# Fitting a nanobody to ribosomal protein S6e

How can a protein grip a surface where charged carboxylates, which are costly to strip of water, lie beside amides and exposed hydrophobic groups? That is the problem posed by this site on 30S ribosomal protein S6e from Halorussus. The binder is a nanobody, with recognition loops CDR1, CDR2 and CDR3. All structures and binding changes here come from computation, not experiment.

Target sequence: MADFQVVVADPDSGATYQRDVDGQDANRFLGKTIGDEVDGGALGLDGYTVEITGGSDFAGRPMRGDVAGPNLKEVLLDGGVGYEPSRDGERKRITVRGGEVSDAVAQLNVKITETGDGDVEELLGEGGDGDEE

Starting binder: DVQLQESGGGLVQAGGSLRLSCAASGSVLTTYTVGWWRQAPGKEREFVARINRKGRIYLADSVKGRFTISIDSAENTLALQMNRLKPEDTAVYYCFAFNLQNYWGQGTQVTVSS

Computed backbone of the complex, before any changes:
Amino acid sequence: MADFQVVVADPDSGATYQRDVDGQDANRFLGKTIGDEVDGGALGLDGYTVEITGGSDFAGRPMRGDVAGPNLKEVLLDGGVGYEPSRDGERKRITVRGGEVSDAVAQLNVKITETGDGDVEELLGEGGDGDEE
Amino acid sequence: DVQLQESGGGLVQAGGSLRLSCAASGSVLTTYTVGWWRQAPGKEREFVARINRKGRIYLADSVKGRFTISIDSAENTLALQMNRLKPEDTAVYYCFAFNLQNYWGQGTQVTVSS
């Protein structure tokens, strides 16, 4: 069973919002990967579409879109998500989470890519009730 | 401001039981996702159990049916009841809180002898 704290970026306003998503709404994210679009209804944004841009697991390990599947992987990095080198050309083995969303993920970052009707601040700022268990 | 203090660890025979407690500051147990992770020597921390901010409970497959997580409102503590313990449950157990950032207690050692 999945349980996400979702950070929703609205590119039009530059604002961000938070939503707790679990139960059936969280299931809509399972198996998706970074770059995939998800129907905004899971977040209370009926008619909107969001794109998964990143995330992290409960231990703080970042998701990487270039790592297949949902599992941890030790990768040799020279930069990018998960590693900032202290010197030019430095590489390090870092444990990262794959880019596929699983129940190990704690935070998902998404951005709005298609707008629906209504005002995002009203839809997300007031808070939604009621994910079913 | 998040403070977490574990207790209840110890040495126990395989098949035995232990109950871990985590004292939490303020309203952490009702406003954060809270839970337990464990770390065996030489391994990464692994998820054991959690209660999310809506009160839904999640358990790792390896502990389902053996471990129970709960909140004791009277003591303002998070509990982990561990039954039918196995040697592979030996680890340092960490109390955990999460709200876009993770917070950890200092850990309590659980050792299960064969």
């Amino acid at each position: 069973m999945a349980d996400f704290q979702v950070v929703v970026a609205d590119p039009d306003s530059g604002a961000t919002y938070q939503r707790d998503v679990d139960g059936q709404d969280a299931n809509r994210f399972l198996g998706k990967t970074i770059g995939d679009e998800v129907d905004g209804g899971a977040l209370g944004l009926d008619g909107y579409t969001v794109e998964i841009t990143g995330g992290s697991d409960f231990a703080g390990r970042p998701m990487r879109g270039d790592v297949a599947g949902p599992n941890l992987k030790e990768v040799l990095l020279d930069g990018g998500v998960g590693y900032e080198p202290s010197r030019d050309g430095e590489r390090k083995r870092i444990t990262v989470r794959g880019g596929e969303v699983s129940d190990a993920v704690a935070q998902l970052n998404v951005k709005i890519t298609e707008t629906g009707d209504g005002d995002v601040e009203e839809l997300l700022g007031e808070g939604g009730d009621g994910d079913e268990e | 401001d998040v403070q977490l203090q574990e207790s209840g660890g110890g040495l126990v025979q395989a098949g035995g039981s232990l109950r871990l407690s985590c004292a939490a500051s303020g309203s952490v147990l009702t406003t954060y996702t809270v839970g337990w992770w464990r770390q065996a020597p030489g391994k990464e921390r692994e998820f054991v159990a959690r209660i999310n901010r809506k009160g839904r409970i999640y358990l790792a497959d390896s502990v389902k049916g053996r471990f129970t997580i709960s909140i004791d409102s009277a003591e303002n503590t998070l509990a982990l009841q561990m039954n039918r313990l196995k040697p592979e449950d030996t680890a340092v157990y960490y109390c955990f809180a999460f709200n876009l950032q993770n917070y950890w207690g200092q850990g309590t050692q659980v050792t299960v002898s064969s």

Numbering is sequential along each chain, rather than by an antibody scheme. Every substitution is made in the current lead, initially the starting binder, and compared with it.

## Variant 1

Problem: What follows from changing arginine 50 to asparagine (CDR2) and phenylalanine 98 to leucine (CDR3)?

Solution: Predicted affinity decreases sharply, and no reliable pose emerges. In the lead, Arg50 forms a salt bridge with target Asp3 and touches target Phe58, while Phe98 rests against target Gln5, Phe58 and Ala106. Losing the charge, the ring or both could be responsible.

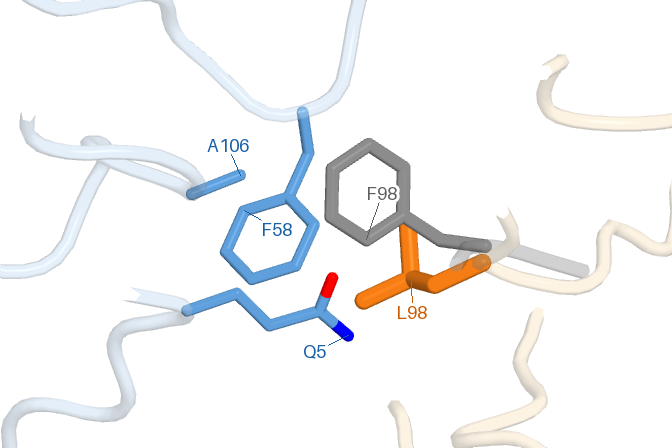
Phenylalanine 98 to leucine, overlaid on the earlier pose near target Gln5, Phe58 and Ala106, with the old side chain gray, the new orange and the target blue. In every panel, a dashed line is a polar contact in that particular model; the text goes by what most predictions agree on, which may be fewer bonds.

## Variant 2

Problem: How do arginine 56 to tryptophan (CDR2) and leucine 100 to serine (CDR3) fare?

Solution: The predicted loss is large, and the pose uncertain. Binder Arg56 only grazes the target, but Leu100 packs against target Gln5, Gln18 and Gln107 and hydrogen-bonds to Gln5 through its backbone. Serine may be too small to cover that surface.

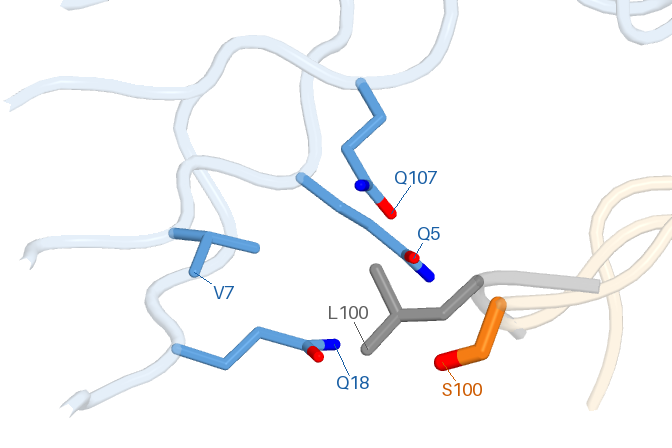
Leucine 100 to serine, near target Gln5, Val7, Gln18 and Gln107.

## Variant 3

Problem: What about phenylalanine 96 to tyrosine and leucine 100 to asparagine, both in CDR3?

Solution: Predicted affinity falls steeply, with no dependable pose. Binder Phe96 lies against target Phe58, and Leu100 against the target's glutamines. Both substitutions add polar groups, which may give up water without finding partners.

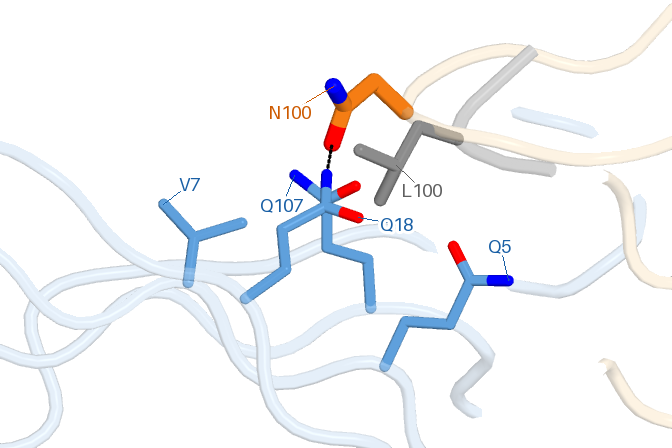
Leucine 100 to asparagine, near target Gln5, Val7, Gln18 and Gln107.

## Variant 4

Problem: What happens with valine 28 to isoleucine (CDR1) and asparagine 102 to alanine (CDR3)?

Solution: Predicted affinity increases, and this becomes the current lead. Binder position 28 makes no lasting contact either way. Asn102 hydrogen-bonds to the backbone of target Phe58, which Ala102 merely brushes. Elsewhere, binder Arg53 now packs against target Gln5, Lys54 against target Asp20, and Phe98 gains a backbone hydrogen bond to Gln5. The pair may let the binder settle more snugly.

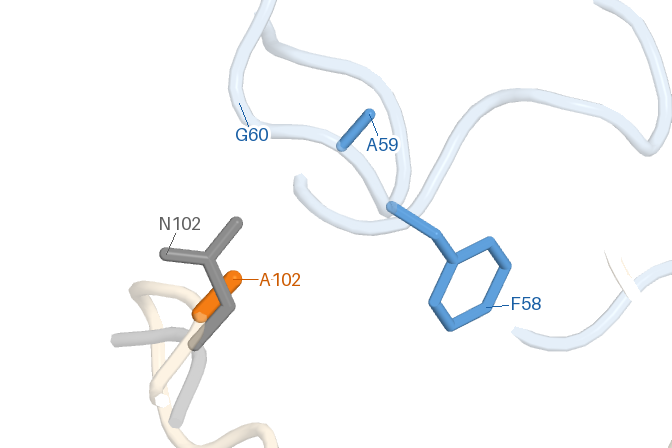
Asparagine 102 to alanine, near target Phe58, Ala59 and Gly60.

## Variant 5

Problem: Within CDR2, what do arginine 50 to glutamine and lysine 54 to arginine do?

Solution: They bring a large predicted loss and an unresolved pose. The lead's Arg50 and Lys54 form salt bridges with target Asp3 and Asp22, respectively. Position 54 stays positive, but glutamine, like asparagine earlier, cannot answer the charge of Asp3, a plausible cost.

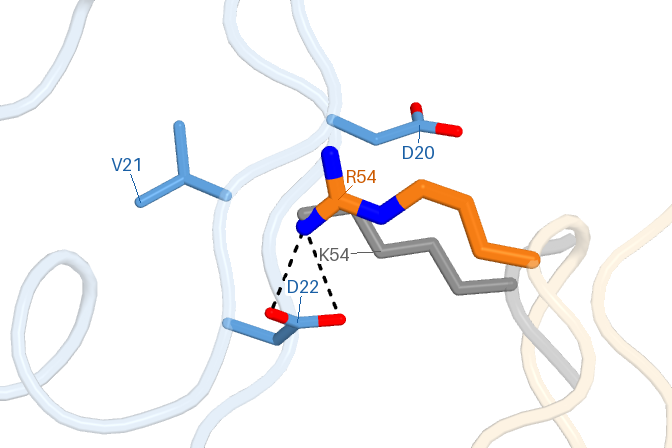
Lysine 54 to arginine, near target Asp20, Val21 and Asp22.

## Variant 6

Problem: How does CDR1 respond to threonine 30 to arginine and tyrosine 32 to phenylalanine?

Solution: Predicted affinity is essentially unchanged, so the lead stays. Neither position touches the target consistently, before or after, which probably explains the indifference.

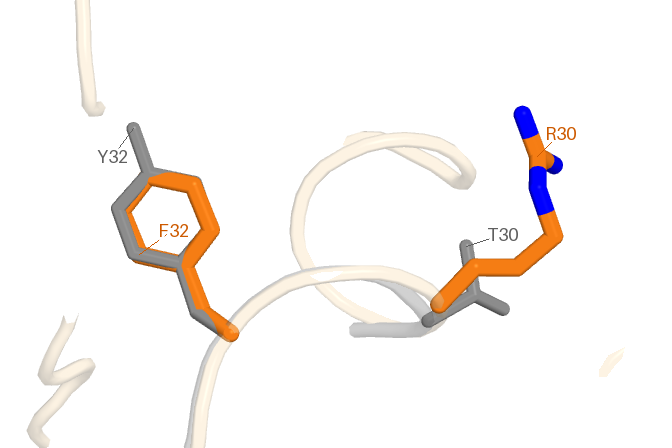
Threonine 30 to arginine and tyrosine 32 to phenylalanine, with no target residue close enough to draw.

## Variant 7

Problem: What results from phenylalanine 98 to leucine with asparagine 99 to lysine, in CDR3?

Solution: Predicted affinity drops heavily, and the binder cannot be placed reliably. Its Asn99 only skims target Gln5 and Gln18, whereas Phe98 spans target Gln5, Phe58 and Ala106. Leucine may lack the necessary breadth, though again it is not tested alone.

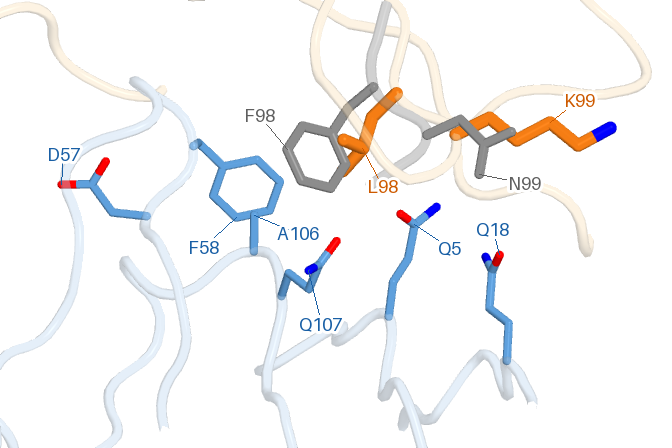
Phenylalanine 98 to leucine and asparagine 99 to lysine, near target Gln5, Gln18, Phe58 and Ala106.

## Variant 8

Problem: How do tyrosine 58 to histidine and leucine 59 to tyrosine, in CDR2, compare with the lead?

Solution: The predicted loss is severe, with the pose in doubt. Binder Tyr58 covers target Met1 and Asp3, while Leu59 has no regular partner. Histidine's smaller ring may cover less, or the new tyrosine may disturb the loop.

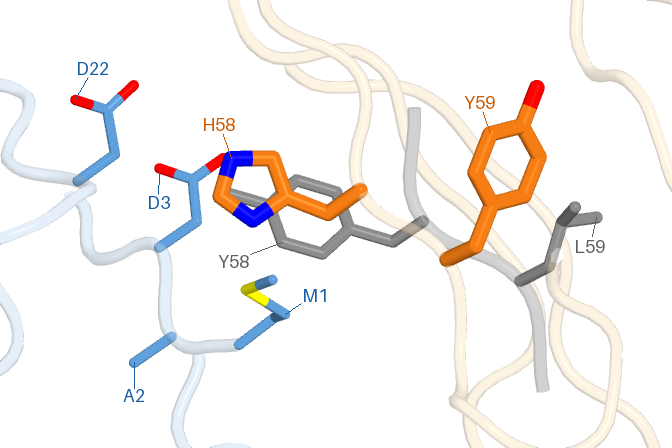
Tyrosine 58 to histidine and leucine 59 to tyrosine, near target Met1, Ala2 and Asp3.

## Variant 9

Problem: What comes of threonine 30 to arginine (CDR1) with alanine 102 to proline (CDR3)?

Solution: The predicted gain is large, making this the current lead. Binder Arg30 still finds no stable contact. Where Ala102 grazed target Phe58, Pro102 packs against target Ala59 and Gly60, although framework Trp37 loses Ala59. Proline's compact ring plausibly suits these small residues and stiffens CDR3, but the gain belongs to the pair, since neither substitution is isolated.

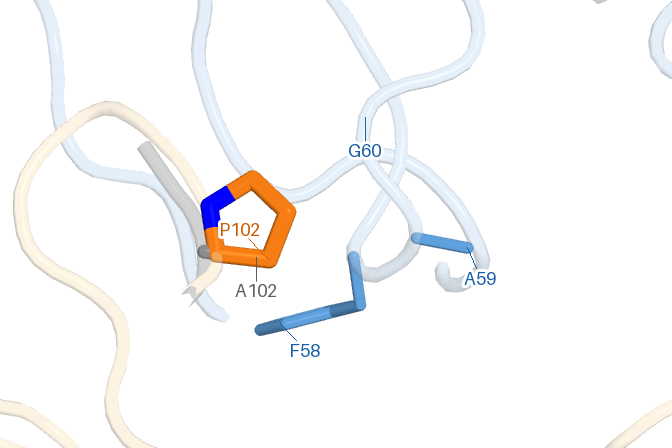
Alanine 102 to proline, near target Phe58, Ala59 and Gly60.

## Variant 10

Problem: What is the effect of threonine 33 to glutamine (CDR1) and leucine 100 to glutamine (CDR3)?

Solution: Predicted affinity decreases greatly, leaving no trustworthy pose. In the lead, Thr33 brushes target Gln5, and Leu100 packs against target Val7, Gln18 and Gln107. A polar amide may suit that valine poorly.

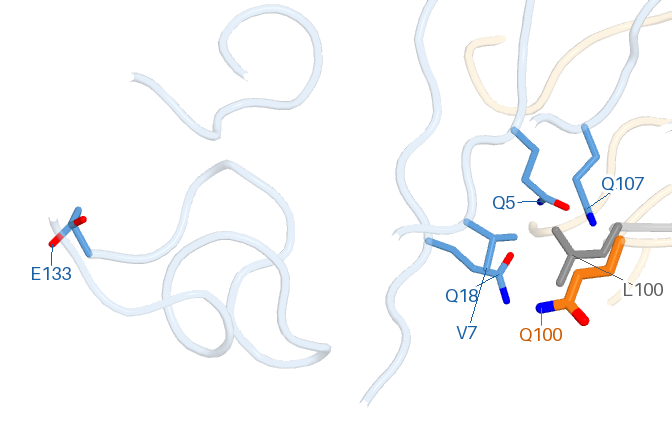
Leucine 100 to glutamine, near target Gln5, Val7, Gln18 and Gln107.

## Variant 11

Problem: What do asparagine 52 to leucine and arginine 56 to histidine do in CDR2?

Solution: A large predicted loss follows. Binder Leu52 still touches target Asp3 but lacks asparagine's hydrogen bonds to target Asp3 and Asp22, and position 56 loses its faint contacts. Binder Lys54's packing on Asp20 and Phe98's backbone bond to Gln5 also disappear, though Trp37 regains target Ala59. Hydrocarbon beside carboxylates is a likely penalty.

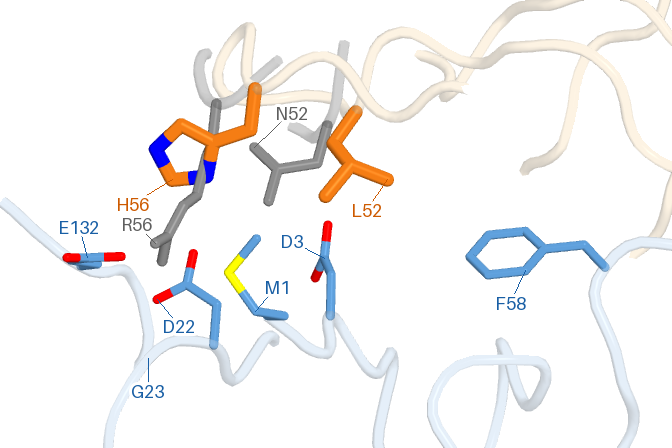
Asparagine 52 to leucine and arginine 56 to histidine, near target Asp3, Asp22 and Gly23.

## Variant 12

Problem: In CDR3, how do asparagine 99 to lysine and leucine 100 to phenylalanine fare?

Solution: Predicted affinity falls sharply. Binder Phe100 keeps leucine's contacts and adds packing against target Gln5, while Lys99 only grazes target Gln5 and Glu132. Binder Phe98 loses its backbone bond to Gln5, hinting at a shifted loop, but the contacts hardly explain so large a loss.

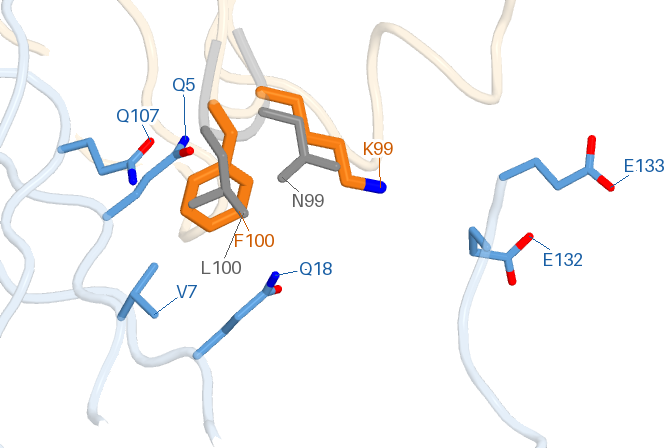
Leucine 100 to phenylalanine and asparagine 99 to lysine, near target Gln5, Val7, Gln18 and Gln107.

## Variant 13

Problem: What follows from asparagine 52 to lysine (CDR2) and phenylalanine 98 to methionine (CDR3)?

Solution: The predicted loss is large, and the docking uncertain. Lysine complements the target's aspartates in charge but may be too long to reproduce Asn52's hydrogen bonds. Flexible methionine also lacks the flat face that Phe98 offers target Phe58.

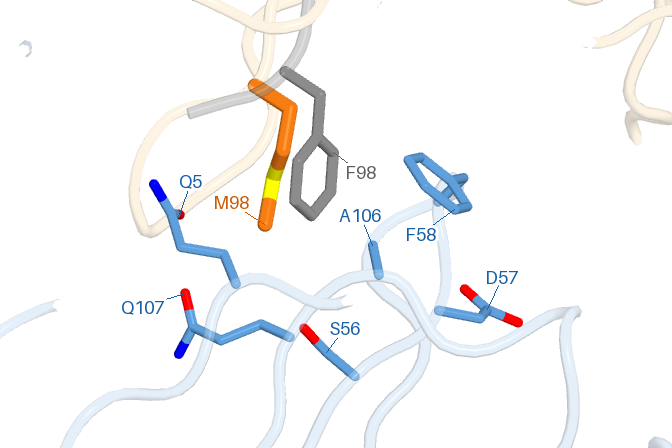
Phenylalanine 98 to methionine, near target Gln5, Phe58, Ala106 and Gln107.

## Variant 14

Problem: What about arginine 53 to serine and arginine 56 to proline, both in CDR2?

Solution: Predicted affinity decreases steeply, without a settled pose. The lead's Arg53 packs against target Gln5 and forms a salt bridge with target Asp20, while Arg56 is peripheral. Serine has neither arginine's reach nor its charge, and proline may distort the loop.

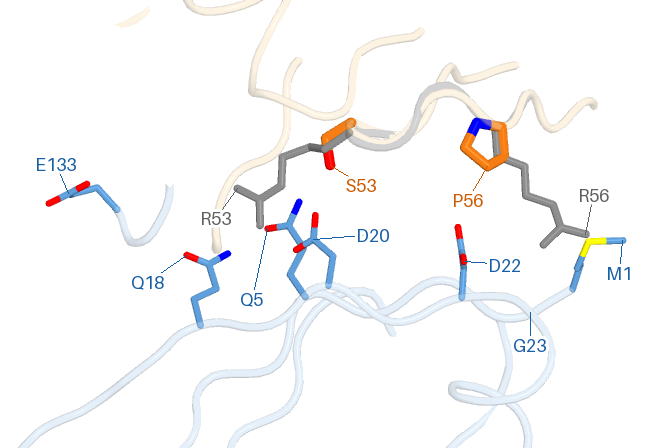
Arginine 53 to serine and arginine 56 to proline, overlaid on the earlier pose near target Gln5, Asp20 and Asp22.

## Variant 15

Problem: How does the binder take arginine 53 to isoleucine (CDR2) with proline 102 to lysine (CDR3)?

Solution: It suffers a heavy predicted loss, and no convincing pose appears. Isoleucine cannot form a salt bridge with target Asp20, and long, charged lysine may fit poorly where proline meets target Ala59 and Gly60.

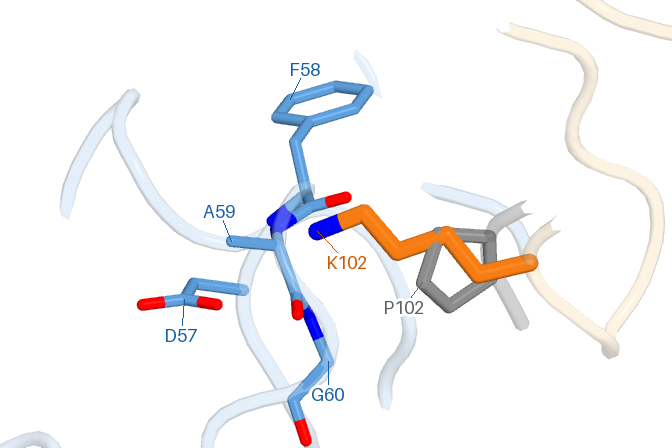
Proline 102 to lysine, overlaid on the earlier pose near target Phe58, Ala59 and Gly60.

## Variant 16

Problem: What results from arginine 53 to lysine (CDR2) and leucine 100 to isoleucine (CDR3)?

Solution: Predicted affinity drops markedly. Binder Lys53 keeps the salt bridge to target Asp20 and hydrogen-bonds to target Gln5, but Ile100 only skims the target's glutamines and loses its backbone bond to Gln5. Binder Phe98 loses Gln5 and Gln107, although Trp37 recovers target Ala59. Isoleucine's branching next to the backbone may push CDR3 out of place.

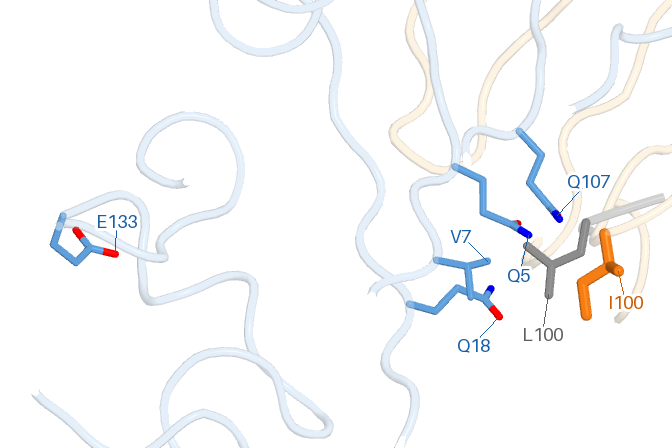
Leucine 100 to isoleucine, near target Gln5, Val7, Gln18 and Gln107.

## Variant 17

Problem: What happens with asparagine 52 to serine (CDR2) and phenylalanine 98 to tyrosine (CDR3)?

Solution: The predicted loss is large. Binder Ser52 just reaches target Asp3, forfeiting the hydrogen bonds to both aspartates. Tyr98 retains most of its packing but loses target Gln107 and the backbone bond to target Gln5. A new bond from binder Asn99 to Gln5 apparently cannot compensate.

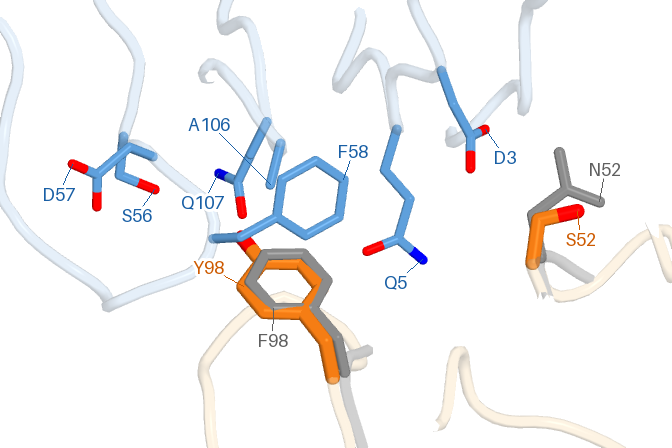
Phenylalanine 98 to tyrosine and asparagine 52 to serine, near target Asp3, Gln5, Phe58 and Gln107.

## Variant 18

Problem: How do tyrosine 58 to tryptophan (CDR2) and proline 102 to histidine (CDR3) fare?

Solution: Predicted affinity decreases sharply, and the pose is unreliable. Both side chains grow, perhaps spoiling the fit of binder position 58 against target Met1 and Asp3, or of position 102 against target Ala59 and Gly60.

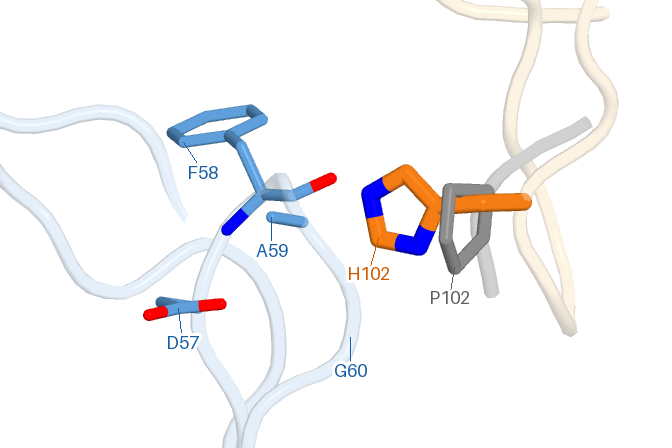
Proline 102 to histidine, overlaid on the earlier pose near target Phe58, Ala59 and Gly60.

## What the target asks of a binder

The best design is variant 9, which carries Ile28, Arg30 and Pro102. It has a confidently modelled interface and a large predicted gain over the start.

Final binder: DVQLQESGGGLVQAGGSLRLSCAASGSILRTYTVGWWRQAPGKEREFVARINRKGRIYLADSVKGRFTISIDSAENTLALQMNRLKPEDTAVYYCFAFNLQPYWGQGTQVTVSS

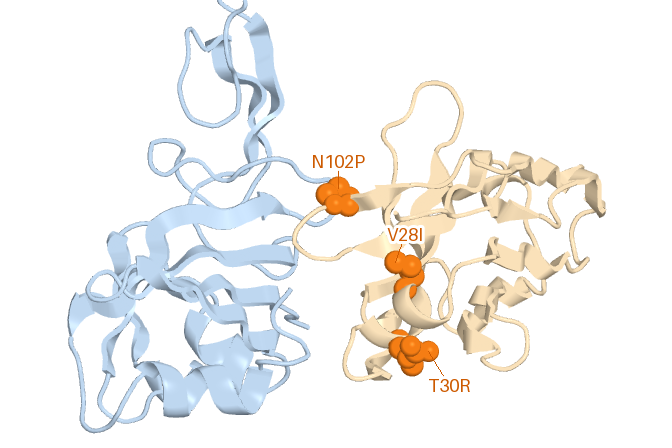
The final complex, with the target pale blue, the binder pale orange and the side chains that differ from the start as orange spheres.

Because substitutions come in pairs, preferences at single positions are inferences. Facing the target's aspartates, the predictions favor positive charge in CDR2: Arg50 for Asp3, Arg53 for Asp20 and Lys54 for Asp22. Binder Asn52 supplies hydrogen bonds to Asp3 and Asp22, and Tyr58 covers target Met1 and Asp3.

Around target Phe58, they favor aromatic rings, from binder Trp37, Phe96 and Phe98. Binder Leu100 fits target Val7, Gln18 and Gln107, and the backbones of Phe98 and Leu100 hold target Gln5. Compact Pro102 meets target Ala59 and Gly60, with framework Trp104 also against Ala59.

The predictions argue against removing those charges, replacing Asn52 or Phe98, placing polar or differently shaped side chains at binder position 100, and adding bulk beyond proline at 102. Even near-equivalent side chains appear in variants with large predicted losses, so shape seems to matter here as much as chemical class.